# Nanobody variants against a bacterial nuclease domain

The target was the bacterial Phage-Barnase-EndoU-ColicinE5/D-RelE like nuclease 2 domain-containing protein.

Target sequence: MTEQFFCSYLGSEVELTQERKKHILQRHPDLPTAYLELIADTLNQPDQVRRDVRFENTLLFSRWFATLRKGKYAVVAVVSDTFPLERHWIVTAYISRKITQGEIIWTRS

Starting nanobody, numbered sequentially along the chain: QVQLQESGGGLVAAGGSLRLSCAASGNVSSIRIVGWYRQAPGKERELVASITNGVLTGYADSVKGRFTISRDNAKNTVYLAMASLKPEDTAVYYCAALVRISSGPRLLREENFDYWGQGTQVTVSS

The two are predicted to dock like this:
């Protein structure tokens, strides 16, 4: 079942497919059981948004969670089509102590 | 209410460059997508470039590689840098803003854009 997450920064829904969920859990087994809530919170109210210049139309949404094992960022990577159809989908998500990829393009004030 | 004002049009020789500006005012925080359309004499308006809040861009095949859309959030201005201009690029260029929130994928069709500028003429001489 494809899930939809509202992204405040984009003003649009972001899709997460069952195939991508499987991929995320296989690649990032350290994600908590409630990882879908982390994804939702991060897209709903990100702390920072970055452009991942290695890939076309790819954004990294990040949010700090103090309650995750002494605090960690959740990072959600979103790829978009913008012409002529605007569409957004999650390609991966993970937790990390620091974020080394991408250029910051927006910060929550 | 959003107001859009284009500028930067003019006459330019083929192979030349121009940069169009689209200055936004009013409720600018509501803007989700800015598109550049053009309308040549006797033709329908066509979307040539689009940019989102995330600086995600898209281009029509006819302008890909020659046009670059960008934005300066501090100035609430979107730019269309046009290079390697051809006589076929001669048109009135319009910027348009989409403010509606989407609950899924959406086509960037003319009727989906909520606010429009008055247009700026670009004429490319051979």
């Amino acid at each position: 079942m494809t899930e939809q997450f509202f992204c405040s920064y984009l003003g649009s829904e972001v899709e997460l497919t069952q195939e991508r969920k499987k991929h995320i859990l296989q690649r990032h087994p350290d994600l908590p059981t409630a990882y879908l809530e982390l994804i939702a919170d991060t897209l709903n109210q990100p702390d920072q948004v970055r452009r991942d210049v290695r890939f076309e139309n790819t954004l990294l949404f990040s949010r700090w969670f103090a309650t995750l094992r002494k605090g960690k960022y959740a990072v959600v990577a979103v790829v978009s089509d913008t012409f002529p159809l605007e569409r957004h989908w999650i390609v991966t998500a993970y937790i990390s102590r620091k974020i080394t990829q991408g250029e910051i393009i927006w910060t929550r004030s | 209410q959003v107001q859009l004002q284009e500028s930067g049009g003019g006459l330019v020789a083929a192979g030349g460059s121009l940069r169009l500006s689209c200055a936004a005012s009013g409720n600018v925080s509501s803007i989700r997508i800015v598109g550049w359309y053009r309308q040549a004499p006797g033709k329908e308006r066509e979307l040539v470039a689009s940019i989102t809040n995330g600086v995600l861009t898209g281009y029509a095949d006819s302008v890909k590689g020659r046009f670059t859309i960008s934005r300066d959030n501090a100035k609430n201005t979107v730019y269309l840098a046009m290079a390697s201009l051809k006589p076929e690029d001669t048109a009135v260029y319009y910027c348009a803003a989409l403010v509606r929130i989407s609950s899924g994928p959406r086509l960037l069709r003319e009727e989906n854009f909520d606010y429009w500028g008055q247009g700026t003429q670009v004429t490319v001489s051979s």

All structures and binding changes were computed by a model that assessed predicted interfaces, and none was measured.

## CDR2 and its neighbours in CDR1 and CDR3

T52L and Y59T, written T52->L + Y59->T, were flagged for a large predicted affinity gain and became the current lead. In CDR2, T52 had only grazed target T82, whereas the larger leucine packed against target T82 and E86. Position 59 brushed target F83 with either side chain. Binder R32 gained hydrogen bonds to the backbone of target L10 and G11 and replaced binder R106 as the salt-bridge partner of target E86. Better filling at 52 plausibly contributed, although the mutations were not separated.

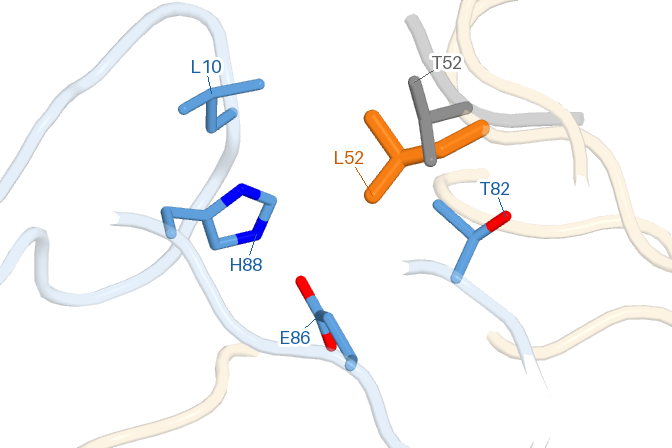
T52->L is shown with the old side chain in gray, the new one in orange, and target L10, T82, E86 and H88 in blue. In every panel, a dashed line is a polar contact in that particular model; only those that persist from model to model count as bonds in the text.

The R32->L + S50->D variant was predicted to engage the target far less strongly than the current lead. It could not be placed reliably. Leucine could supply neither the hydrogen bonds nor the charge of R32 in CDR1, and aspartate lacked the hydroxyl of S50 in CDR2, which had bonded to target T82.

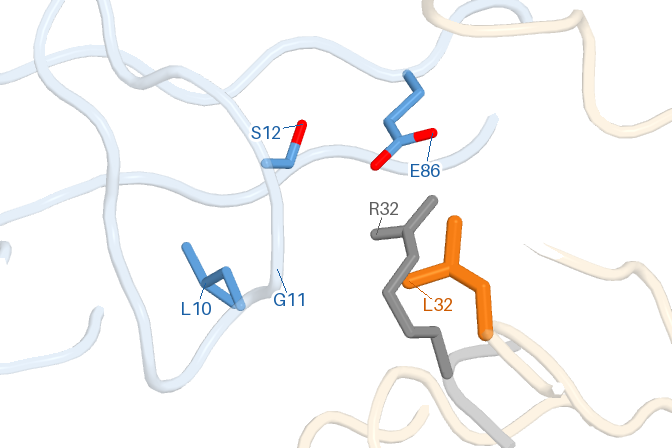
R32->L is shown with target L10, G11, S12 and E86.

With T59->Y + I101->K in the binder, predicted affinity rose, and this variant became the current lead. The restored tyrosine still only brushed target F83, and lysine in CDR3 lay against target F6 and G11, as isoleucine had. These unchanged contacts did not explain the gain.

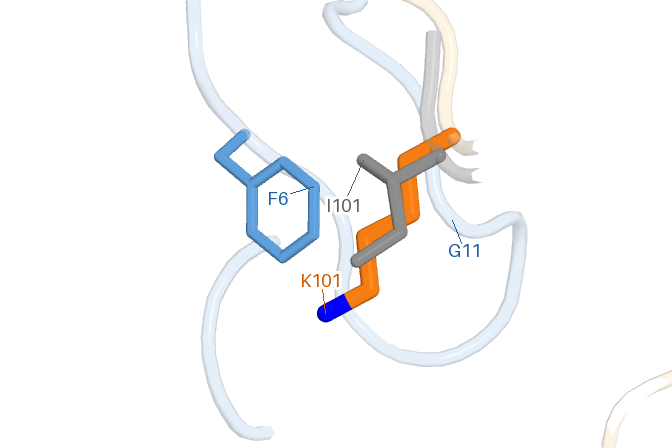
I101->K is shown with target F6 and G11.

Binding was modelled for R32->H + L107->V, which hurt it greatly. Histidine, shorter and mostly uncharged, kept the hydrogen bond to target L10 but lost the contacts with target G11 and the salt bridge to E86. Valine in CDR3 reached target L85 but no longer P84. Both positions may have needed the longer side chain.

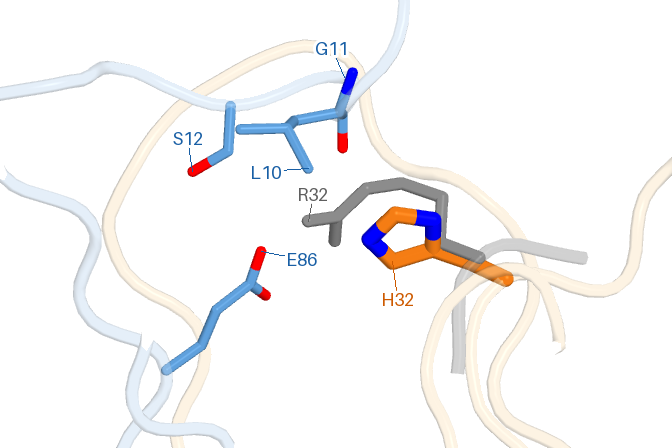
R32->H is shown with target L10, G11, S12 and E86.

V55->H + S102->H was flagged for a large predicted affinity loss. Histidine 55 in CDR2 still packed against target I105. In CDR3, S102 had paired backbone to backbone with target G11 and E13, while its replacement bonded to target E86 instead. That bond apparently did not make up for the lost strand pairing.

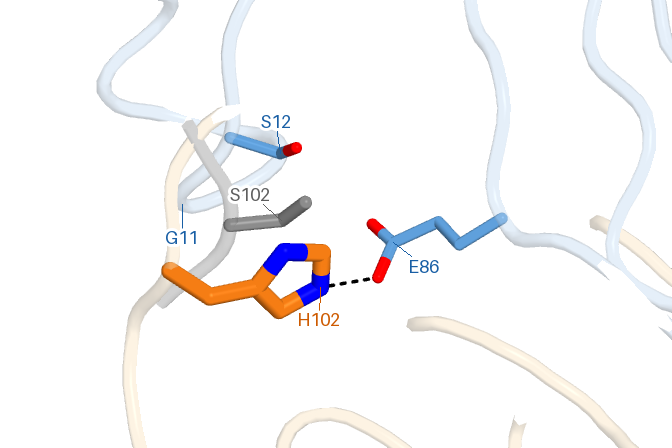
S102->H is shown with target G11, S12 and E86.

The S50->Q + P105->N variant bound far less strongly than the current lead in the model. Glutamine kept the hydrogen bond to the backbone of target T82 but not the other bond serine had made to that residue. P105 had rested against target E15 and R87, whereas asparagine found no stable partner. Binder S102 also lost its bond to target E13, suggesting that proline's rigidity had helped position CDR3.

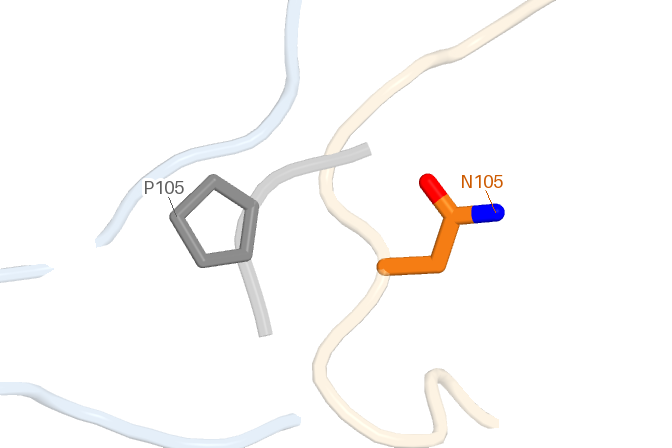
P105->N is shown with the old binder laid onto the new pose and no target residue near enough to draw.

## Around the target's T82–E86 loop

Introducing I33->L + L108->W lowered predicted affinity sharply. Leucine in CDR1 lost the packing of I33 against target E86. Tryptophan in CDR3 kept the backbone bond to target P84 and added contacts with target T82, P84 and E86. However, binder R32 lost target G11, and binder S50 lost its bond to the backbone of target T82, so the bulky ring may have displaced its neighbours.

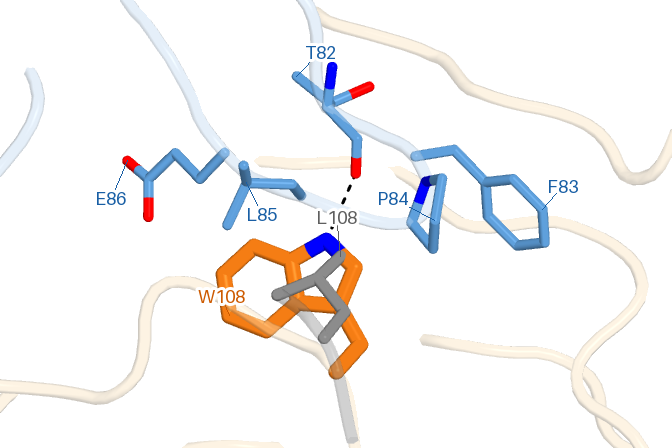
L108->W is shown with target T82, F83, P84, L85 and E86.

Binding was computed for N53->G + K101->S, which weakened it. N53 in CDR2 had packed against target Y9 and hydrogen-bonded to its backbone, and glycine had no side chain to do either. Serine 101 only skimmed target G11 and no longer reached F6.

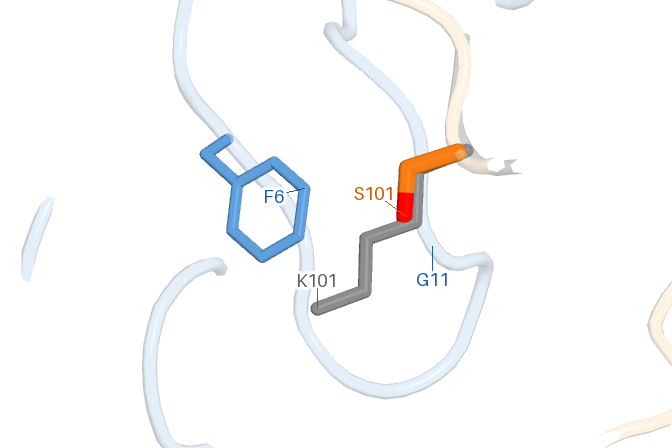
K101->S is shown with target F6 and G11.

N53->M + L108->S was flagged for a predicted affinity loss. Methionine preserved the packing on target Y9 but not the hydrogen bond, and serine lost the backbone bond to target P84. Because L108 had bonded through its main chain, its side chain may have mattered by shaping CDR3.

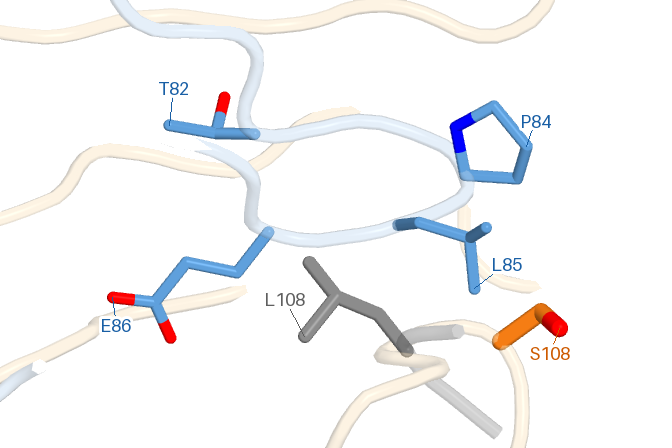
L108->S is shown with target T82, P84, L85 and E86.

The L56->V + G58->T variant was expected to engage the target much more weakly than the current lead. In CDR2, the shorter valine kept target N57 and S80 but lost target L59. Threonine added contacts with target T82 and F83, yet binder S50 and T57 each lost a hydrogen bond to target T82. A side chain at 58 probably disturbed this close approach.

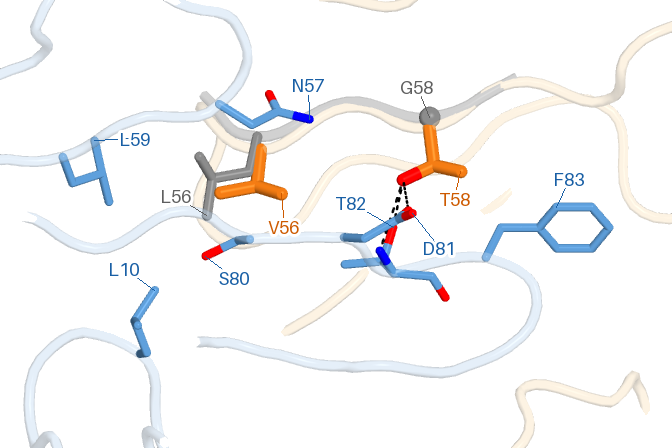
L56->V + G58->T is shown with target L10, N57, L59, S80, T82 and F83.

With V55->I + G58->L, predicted affinity fell steeply. The model gave no dependable arrangement of the complex. Isoleucine was a conservative change beside target I105, so crowding by leucine, where glycine had bonded to target T82, was the likelier cause.

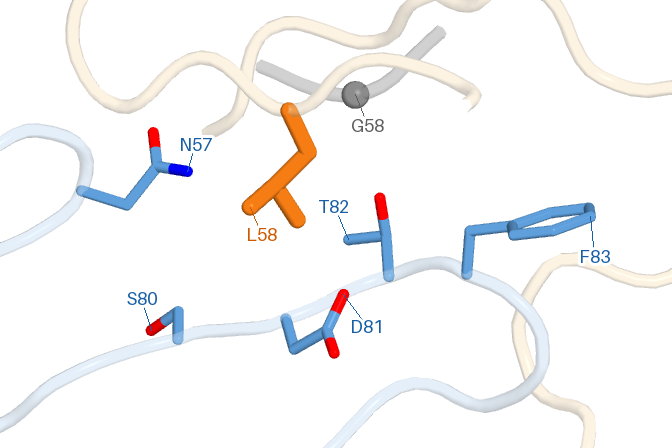
G58->L is shown with target N57, S80, D81, T82 and F83.

## CDR3 and the target's N-terminal strands

Binding was modelled for K101->S + N112->S, which neither clearly helped nor hurt, and the current lead was retained. Serine 101 packed against target G11 but not F6, and neither side chain at 112 in CDR3 held a lasting target contact. The F6 contact thus seemed dispensable, which pointed to N53->G as the likelier cause of the earlier loss with K101->S.

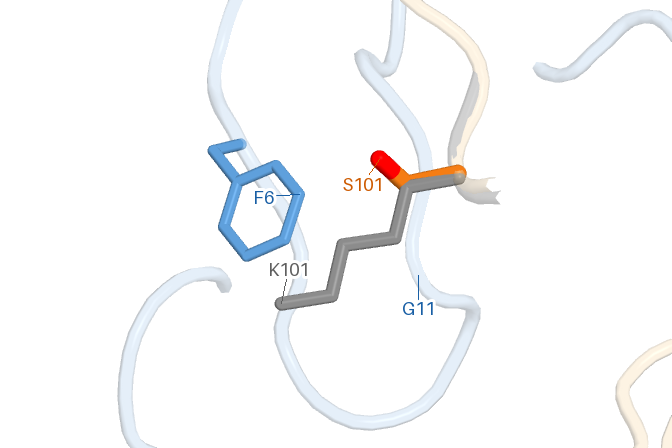
K101->S is shown with target F6 and G11.

V55->Y + K101->V was flagged for a large predicted drop in affinity. Tyrosine kept target I105 and also reached target R51, while valine kept target G11 but lost F6. Serine 101 had lost F6 without penalty, so the contacts did not explain this result. The ring at 55 or the branched side chain at 101 may have fitted poorly.

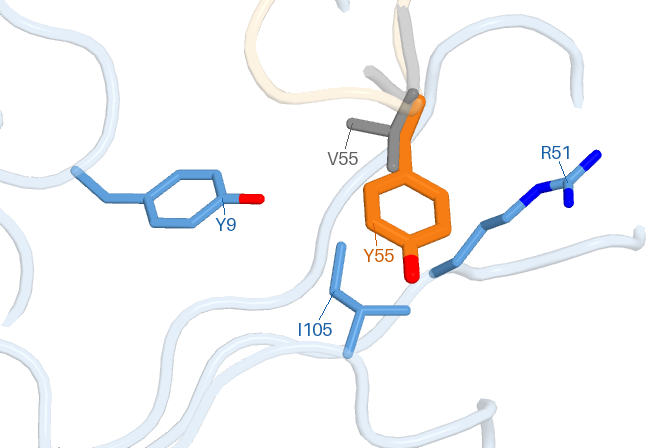
V55->Y is shown with target Y9, R51 and I105.

The I33->M + S102->L variant was computed to bind far less strongly than the current lead. Methionine packed against target T82 instead of E86. Leucine 102 merely grazed target F6, losing the backbone bonds to target G11 and E13 and the packing on S12. As with histidine, a larger side chain seemed incompatible with the strand pairing.

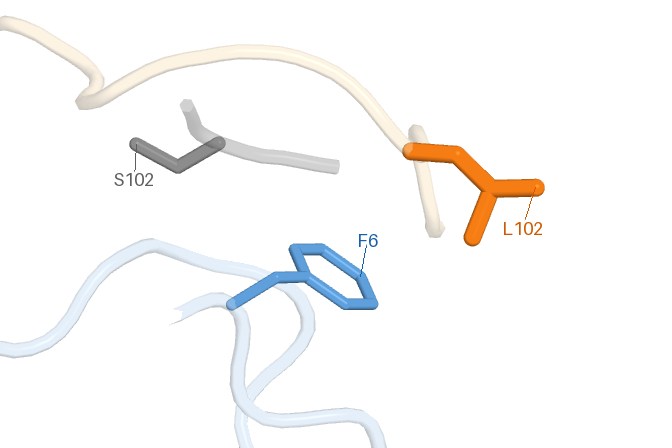
S102->L is shown with target F6, the old binder being laid onto the new pose.

Placing S103->Y + L107->F in CDR3 reduced predicted affinity greatly. S103 had lain at the fringe of target Q4 and E13, whereas tyrosine packed on target F6. Binder K101 lost target F6 and G11, and phenylalanine kept target L85 but lost P84. The two rings may have shifted the loop.

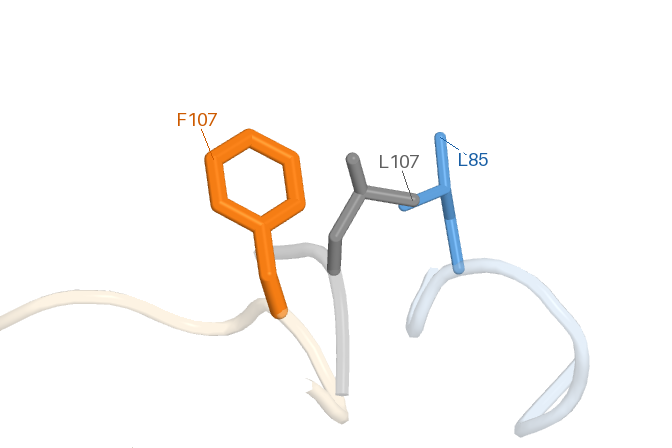
L107->F is shown with target L85, the old binder being laid onto the new pose.

Binding was computed for S102->L + L108->I, which impaired it severely. Leucine 102 had no persistent target contact, and isoleucine traded the backbone bond to target P84 for packing on target T82 and E86. CDR3 thus lost main-chain anchors on both sides, which nonpolar contact apparently could not replace.

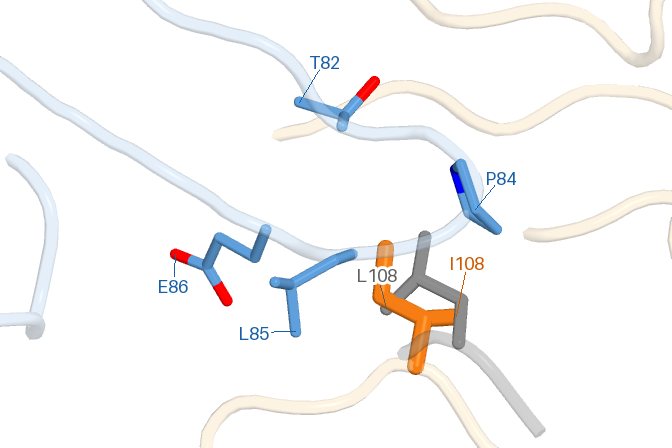
L108->I is shown with target T82, P84, L85 and E86.

G58->R + S102->P was flagged for a large predicted affinity loss. No trustworthy complex emerged. Arginine put a long side chain where glycine had approached target T82, and proline removed the backbone NH available for strand pairing at 102. Either could have disrupted docking.

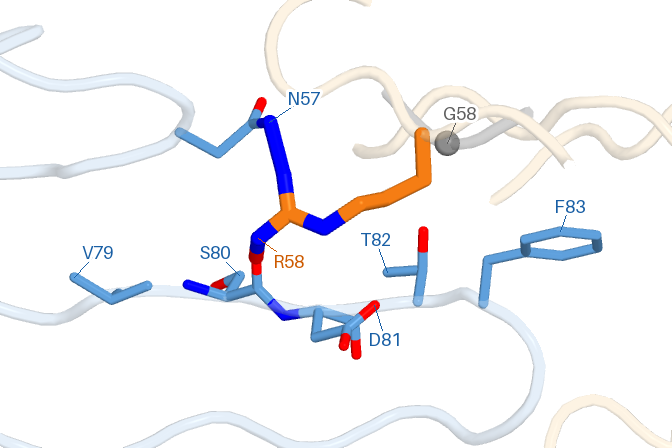
G58->R is shown with target N57, V79, S80, D81, T82 and F83.

The S103->W + L107->I variant was predicted to engage the target far more weakly than the current lead. Tryptophan packed on target F6 and E13, but isoleucine only skimmed target P84 and L85, and binder P105 lost target E15. Every replacement of L107 had loosened its contact with target P84, suggesting that leucine's shape suited this loop.

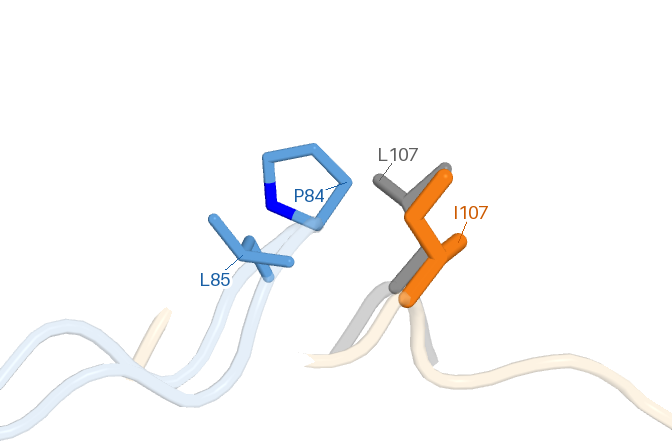
L107->I is shown with target P84 and L85.

## The interface as a whole

The best design carried T52->L + I101->K, with Y59 restored, and was predicted to bind far better than the starting nanobody, with a confidently modelled interface.

Final sequence: QVQLQESGGGLVAAGGSLRLSCAASGNVSSIRIVGWYRQAPGKERELVASILNGVLTGYADSVKGRFTISRDNAKNTVYLAMASLKPEDTAVYYCAALVRKSSGPRLLREENFDYWGQGTQVTVSS

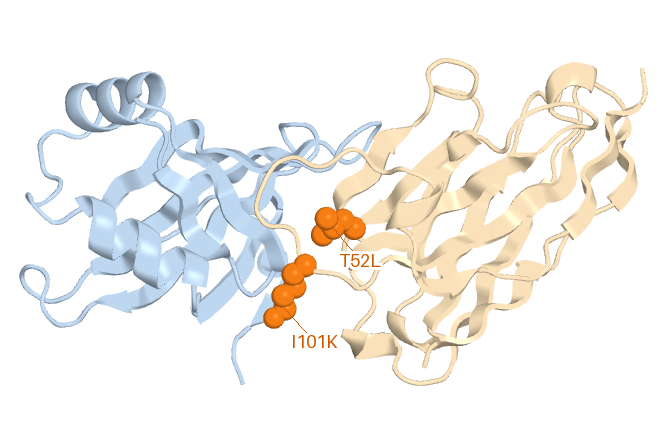
The final complex is shown with the target in pale blue, the binder in pale orange, and the side chains changed by T52->L + I101->K as orange spheres.

The predictions favored a binder that held both the target's Y9–E13 stretch and its T82–E86 loop, although paired mutations left individual contributions inferred. Binder R32 linked the two, which called for a long, positive hydrogen-bond donor. Small residues suited binder 50, 58 and 102, where S50 and G58 bonded to target T82 and S102 paired with the backbone of target G11 and E13. Binder N53 supplied a polar bond to target Y9.

Medium-sized nonpolar side chains were favored around these bonds: binder I33 and L52 against target E86, V55 against target I105, L56 against target L59, and L107 and L108 along target P84 and L85. Proline suited binder 105, while 101 accepted lysine or serine. The predictions argued against shortening R32, enlarging 50, 58 or 102, and placing aromatic rings at 55, 103, 107 or 108, since added packing often came at the expense of hydrogen bonds to the target's backbone.